Client: The target is the flagellar protein FlaF from Novispirillaceae: MIQPGDPRKTEAWALMQAAVRMKLAQDSGDFDQMRTALRLNWRLWTILQSDLLEPDCPVPPDLRANMLSLSNFVDRQAVAFMANPDARLLDTLISINREISAGLSTTDESSSASGDASEVAVSSGHNVQT

The starting minibinder is: SIREAAREFYKSLSPEEREAAIAAKEEDMEELERVIESGGESELYPGLTPEDLRDLLSDYEEVYAELKQ

Consultant: Every structure and outcome here is a computed prediction, not a laboratory measurement.

Client: How would you characterise the impact of the binder swaps Ser12→Thr/Glu27→Asn/Asp28→Asn on the bound state?

Consultant: It is predicted to be destabilised. The mutant adds a methyl group in helix 1 and removes two negative charges from helix 2. Neither it nor the starting design docks convincingly, so contacts cannot say why. The start remains the current lead.

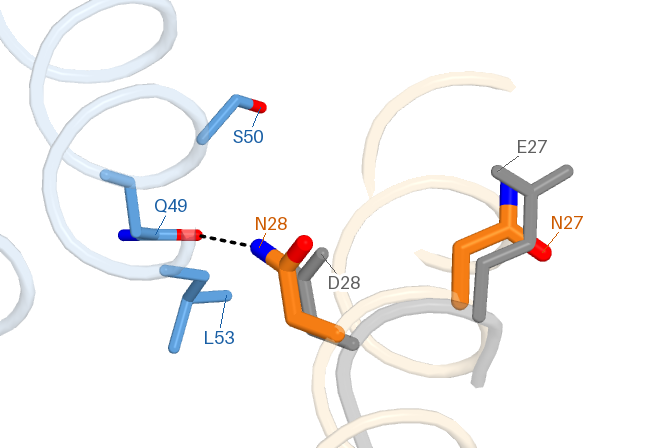
Glu27→Asn and Asp28→Asn near target Gln49, Ser50 and Leu53, with the old binder laid onto the new pose, old side chains gray, new ones orange and target residues blue. Throughout, dashed lines are the polar contacts of just the one model drawn; some don't hold up in repeat predictions, and the text doesn't count them.

Client: How would you describe the impact of Glu27→Thr/Asp28→Met/Tyr60→Leu on binding?

Consultant: Negative, the prediction suggests. The same acids go, along with an aromatic ring in helix 3, and the binder still has no reliable placement to interpret.

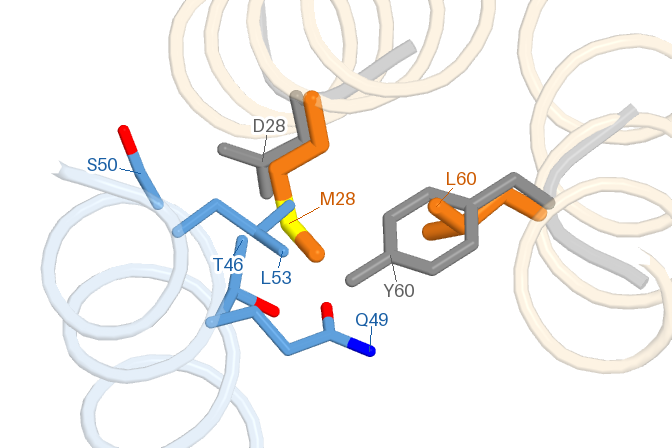
Asp28→Met and Tyr60→Leu near target Thr46, Gln49, Ser50 and Leu53, with the old binder overlaid on the new pose.

Client: Could you help me understand how Ala24→Asp affects recognition of the target?

Consultant: Predicted recognition suffers. An acid replaces a small side chain in helix 2, but the docking is too uncertain to supply a cause.

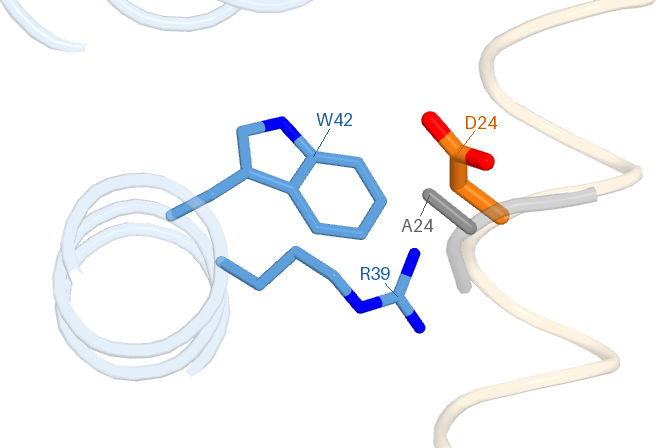
Ala24→Asp with target Arg39 and Trp42.

Client: Tell me whether Glu27→Leu affects binding.

Consultant: It seems to: modelled binding weakens. Making this helix 2 position hydrophobic leaves the binder's placement unresolved, and the starting design is still the current lead.

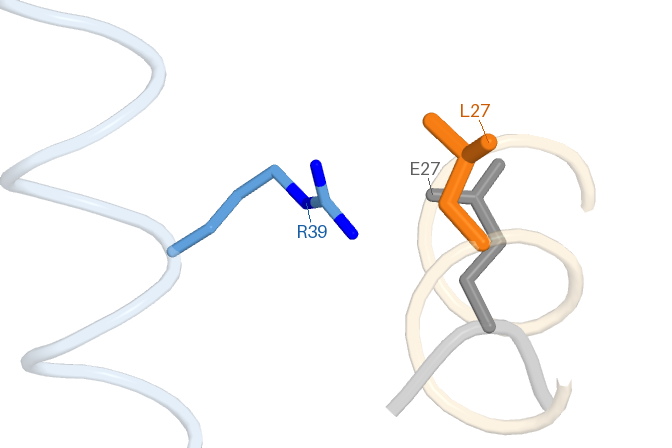
Glu27→Leu with target Arg39.

Client: Is Leu13→Phe/Ala21→Leu/Asp59→Ser favourable or unfavourable?

Consultant: Strongly favourable in the prediction, and a credible complex now appears. Binder Phe13, in the loop after helix 1, lies against target Asp75 and Arg76. Leu21 in helix 2 rests on target Trp42, Asp75 and Val79, while Ser59 in helix 3 hydrogen-bonds to target Ser50. Larger hydrophobic side chains may anchor the binder, and losing an acid may ease repulsion, but no single swap can take the credit. All three enter the current lead.

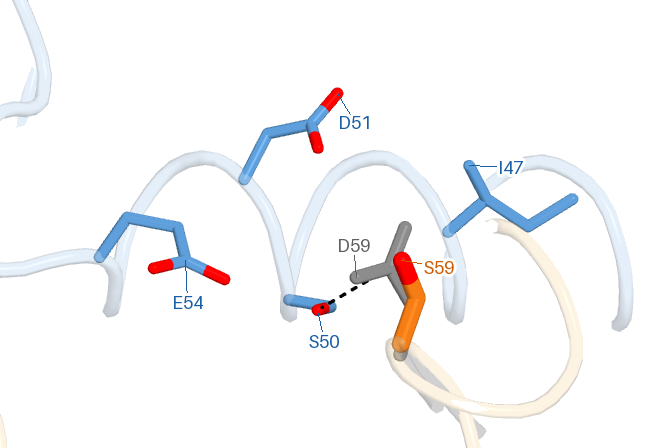
Asp59→Ser with target Ile47, Ser50, Asp51 and Glu54.

Client: Rate Ala24→Met: helps, hurts, or neutral?

Consultant: It is predicted to hurt badly. In the current lead, binder Ala24 sits against target Trp42 and has a backbone hydrogen bond with target Arg39. With methionine, the binder no longer docks reliably, perhaps because a long side chain crowds this close approach.

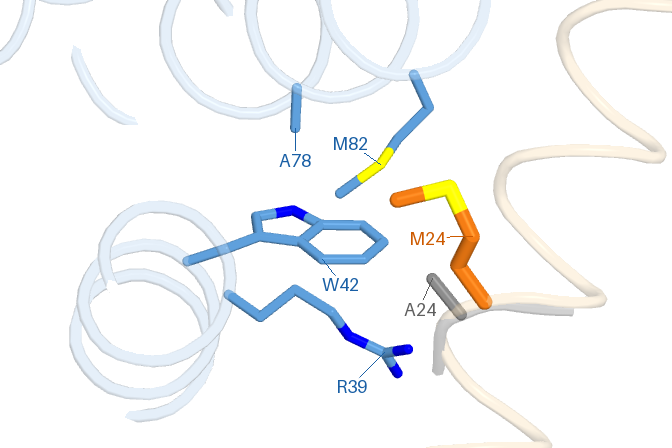
Ala24→Met with target Arg39, Trp42, Ala78 and Met82.

Client: What does Ala24→Leu do to the bound state?

Consultant: The modelled bound state is greatly destabilised. Alanine's contacts with target Arg39 and Trp42 again give way to an uncertain placement. Branched leucine fares like flexible methionine, which suggests little room for hydrophobic bulk.

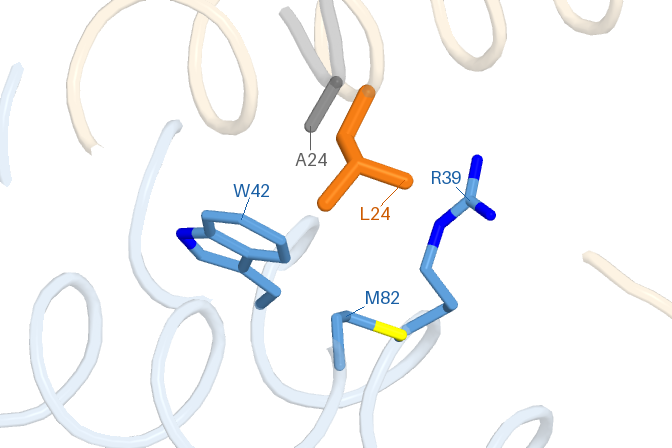
Ala24→Leu with target Arg39, Trp42 and Met82.

Client: What is the impact of Ala20→Leu on binding?

Consultant: Positive, by the prediction. Ala20 in binder helix 2 only grazes target Val79, whereas leucine reaches across target Val79, Met82 and Ala83. Covering that nonpolar patch plausibly explains the gain. Other contacts shift too: binder Glu43 gains a salt bridge to target Arg21, while binder Glu17 and Glu31 lose theirs to target Arg76 and Arg43. Leu20 joins the current lead.

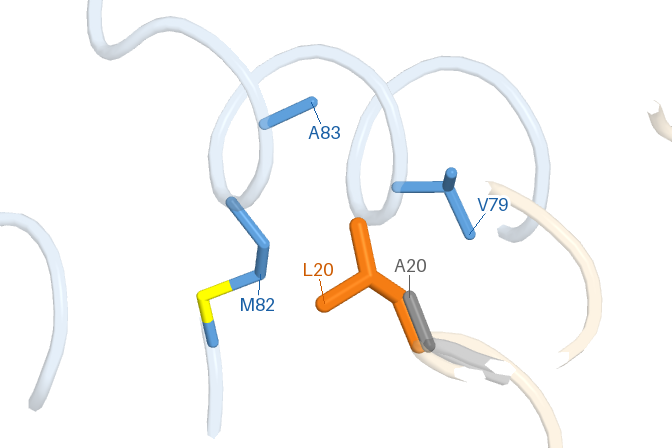
Ala20→Leu with target Val79, Met82 and Ala83.

Client: I wonder how Phe13→Leu/Asp28→Met/Ser59→Asp affects recognition.

Consultant: Recognition is expected to suffer. Binder Phe13 covers target Asp75, Arg76 and Val79, but leucine merely brushes Arg76. Methionine at binder position 28 lies against target Trp42, Arg43 and Thr46, at the cost of aspartate's salt bridges to target Arg39 and Arg43. At position 59, a lightly touching serine becomes a negative charge near target Asp51 and Glu54. Any of these could contribute, and none is kept.

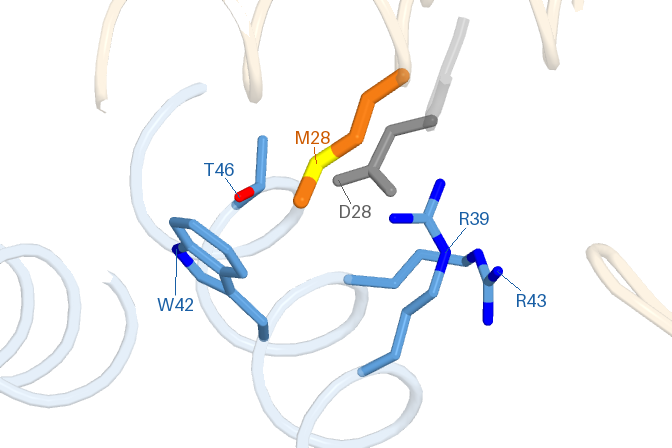
Asp28→Met with target Arg39, Trp42, Arg43 and Thr46.

Client: Does Tyr10→Lys affect how the binder binds?

Consultant: It appears to: predicted binding weakens. Tyr10 in binder helix 1 makes only glancing contact with target Gln49 and Asp75, and lysine finds no lasting partner. Although some packing is gained elsewhere, binder Phe9 comes off target Asp75 and binder Phe13 off target Val79. The tyrosine may help position its aromatic neighbours, and it stays.

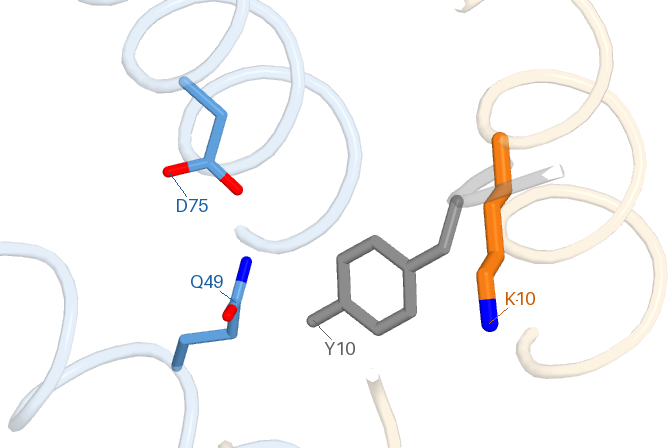
Tyr10→Lys with target Gln49 and Asp75.

Client: State whether Leu21→Ile/Ala24→Gln/Glu31→Ala is favourable or unfavourable.

Consultant: Very unfavourable, as modelled, with no dependable docking left. These helix 2 swaps alter the leucine resting on target Asp75 and Val79, the alanine against target Trp42, and a glutamate skimming target Arg43. Crowding by glutamine would fit the methionine and leucine results at position 24, but this mutant doesn't isolate it.

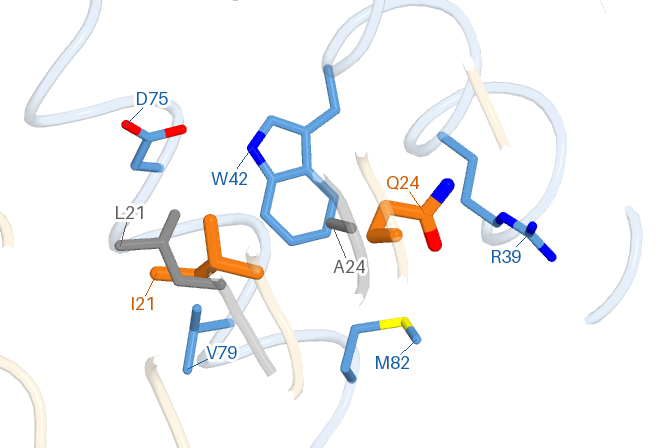
Leu21→Ile and Ala24→Gln with target Arg39, Trp42, Asp75, Val79 and Met82.

Client: Does Ile2→Phe help, hurt, or make no difference?

Consultant: It is predicted to help. Near the start of binder helix 1, isoleucine already contacts target Arg64 and Leu68. Phenylalanine keeps both and adds target Ala65, while binder Arg3 settles against target Leu53. The broad ring probably covers this surface more fully. Phe2 goes into the current lead.

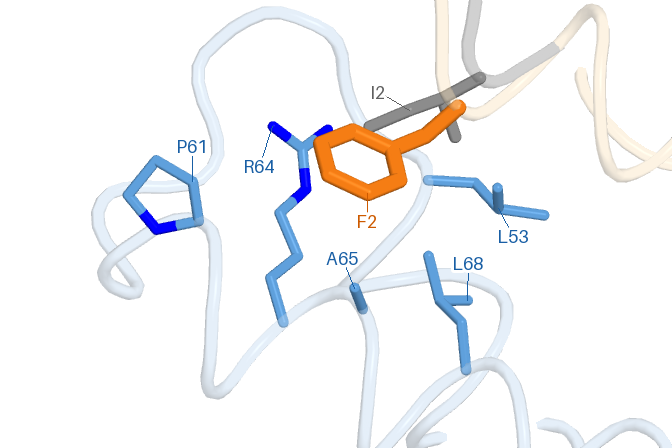
Ile2→Phe with target Leu53, Pro61, Arg64, Ala65 and Leu68.

Client: On this background, how would you characterise the impact of Ala24→Asp on the bound state?

Consultant: The computed bound state is severely destabilised. Aspartate still touches target Trp42 and forms a salt bridge with target Arg39, but the backbone hydrogen bond to that arginine disappears. Binder Leu20 also loses its packing with target Val79, binder Lys25 its salt bridge to target Asp75, and binder Asp28 its hydrogen bond to target Thr46. The new charge pair seems to come at the price of disturbing helix 2, so the current lead is unchanged.

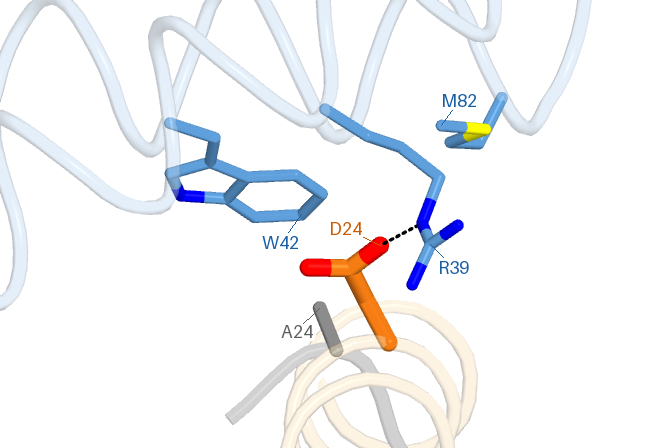
Ala24→Asp with target Arg39, Trp42 and Met82.

Client: How would you describe the impact of Ala24→Asp/Tyr60→Val/Glu62→Ala on binding?

Consultant: Positive, according to the prediction. Binder Asp24 now has both the salt bridge and the backbone hydrogen bond with target Arg39, and still meets target Trp42. In helix 3, Val60 retains only target Thr46 from tyrosine's contacts with Thr46, Ile47 and Ser50, while Ala62 removes a negative charge near target Glu54. Binder Glu31 regains its salt bridge to target Arg43, and binder Glu27 and Tyr45 pick up target Arg39 and Ala14 respectively.

The losses at binder positions 20, 25 and 28 recur, so they alone cannot explain the previous mutant. A smaller residue at 60, less repulsion at 62, or both may let the binder settle in a way that accommodates aspartate. All three swaps enter the current lead.

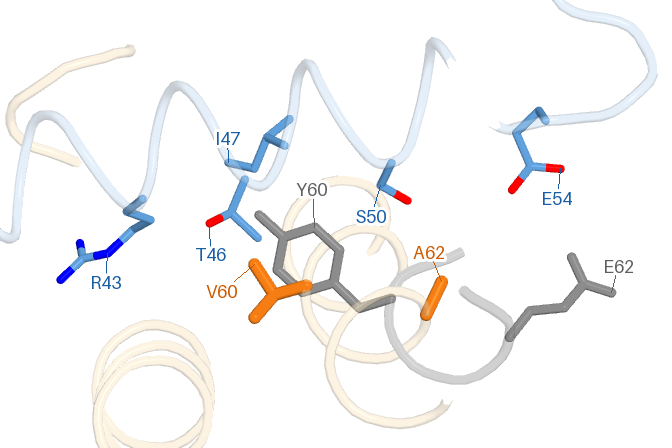
Tyr60→Val and Glu62→Ala with target Arg43, Thr46, Ile47, Ser50 and Glu54.

Client: Help me understand the effect of Leu56→Gln on recognition.

Consultant: Predicted recognition looks essentially the same. Either side chain in binder helix 3 leans on target Ile47, so glutamine's methylene groups may suffice for this contact. The current lead keeps leucine.

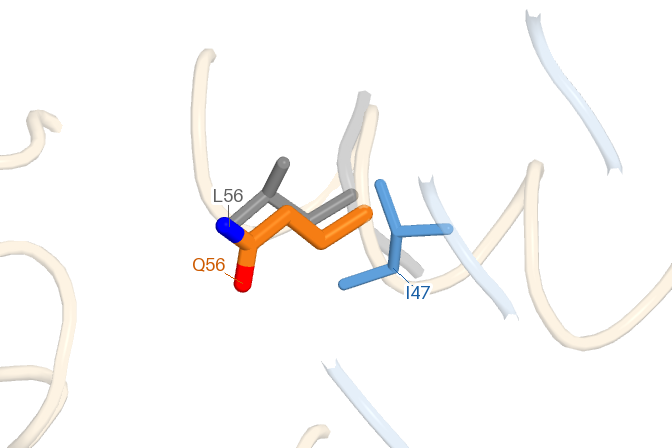
Leu56→Gln with target Ile47.

Client: Tell me whether Lys25→Arg affects binding.

Consultant: It seems to: computed binding weakens. In binder helix 2, arginine preserves lysine's hydrogen bond and packing with target Thr46 and adds a salt bridge to target Asp75. Binder Arg3 also pairs with target Glu54, while binder Tyr45 leaves target Ala14. These contacts don't readily explain the decline, and lysine stays.

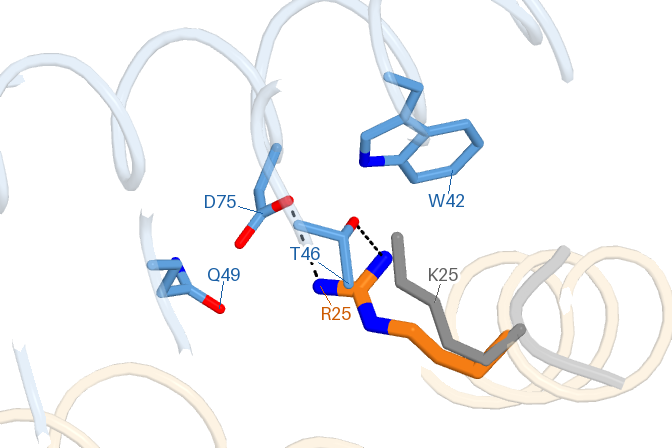
Lys25→Arg with target Trp42, Thr46, Gln49 and Asp75.

Client: Is Lys68→Ile favourable or unfavourable for binding?

Consultant: Neither; the prediction looks neutral. This position at the end of binder helix 3 has no persistent target contact with either residue. Binder Ser59 loses a hydrogen bond to target Asp51 without evident cost. The swap is not carried forward.

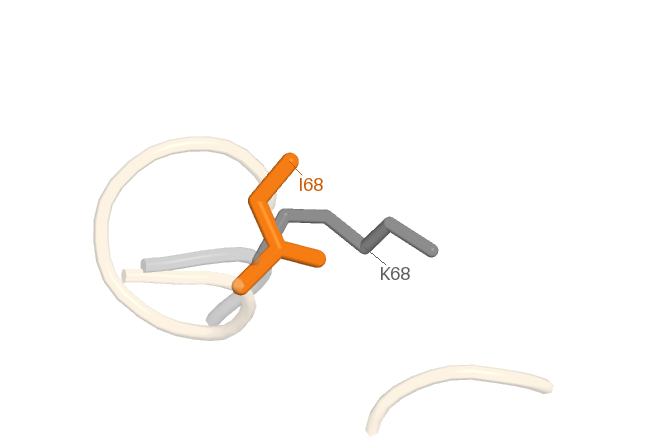
Lys68→Ile, with no target residue near enough to draw.

Client: Rate Glu31→Lys: helps, hurts, or neutral?

Consultant: It is expected to hurt greatly. Glu31 in binder helix 2 lies against target Arg43 and forms a salt bridge with it. Lysine puts a positive charge there, probably turning attraction into repulsion. Binder Asp24 also loses its backbone hydrogen bond to target Arg39, and binder loop residues Tyr45 and Pro46 come away from target Ala14 and Trp13. Glutamate stays.

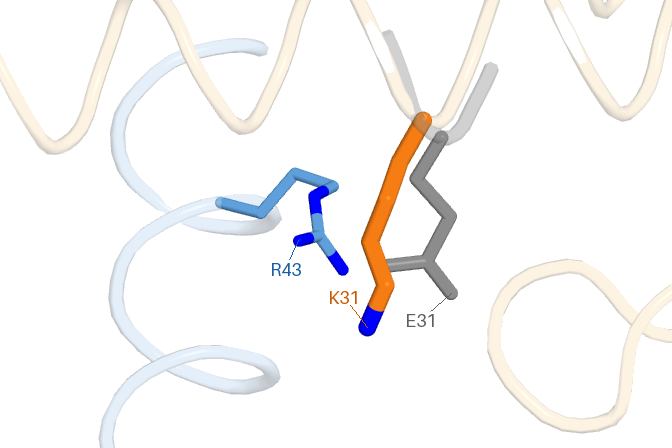
Glu31→Lys with target Arg43.

Client: Which design comes out best overall?

Consultant: The one carrying Ile2→Phe/Leu13→Phe/Ala20→Leu/Ala21→Leu/Ala24→Asp/Asp59→Ser/Tyr60→Val/Glu62→Ala. It has a confidently modelled interface and is predicted to be far better than the start.

Its sequence is: SFREAAREFYKSFSPEERELLIADKEEDMEELERVIESGGESELYPGLTPEDLRDLLSSVEAVYAELKQ

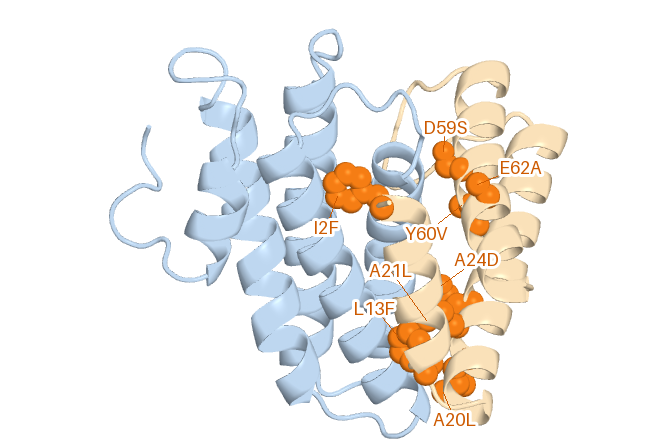
The final complex, with the target pale blue, the binder pale orange and side chains that differ from the start as orange spheres.

Client: What does this target want from a binder?

Consultant: The predictions favour substantial hydrophobic side chains at binder positions 2, 13, 20 and 21. Phe2 covers target Arg64, Ala65 and Leu68, while Phe13, Leu20 and Leu21 share the surface formed by target Trp42, Asp75, Arg76, Val79, Met82 and Ala83. Of these, only Phe2 and Leu20 are supported by single swaps.

They also favour an acidic face on binder helix 2, with Asp24, Glu27, Asp28 and Glu31 meeting target Arg39 and Arg43. In helix 3, the preferred combination has small, uncharged residues at 59, 60 and 62, facing the target stretch from Thr46 to Glu54. Binder Tyr10 and Lys25 are worth keeping, whereas position 56 tolerates glutamine and position 68 isoleucine.

They argue against a positive charge at binder position 31, bulky side chains at 24 and, less certainly, acids near target Asp51 and Glu54. Even Asp24, despite its salt bridge, is favoured only in company with Val60 and Ala62; without them, the predictions prefer alanine there.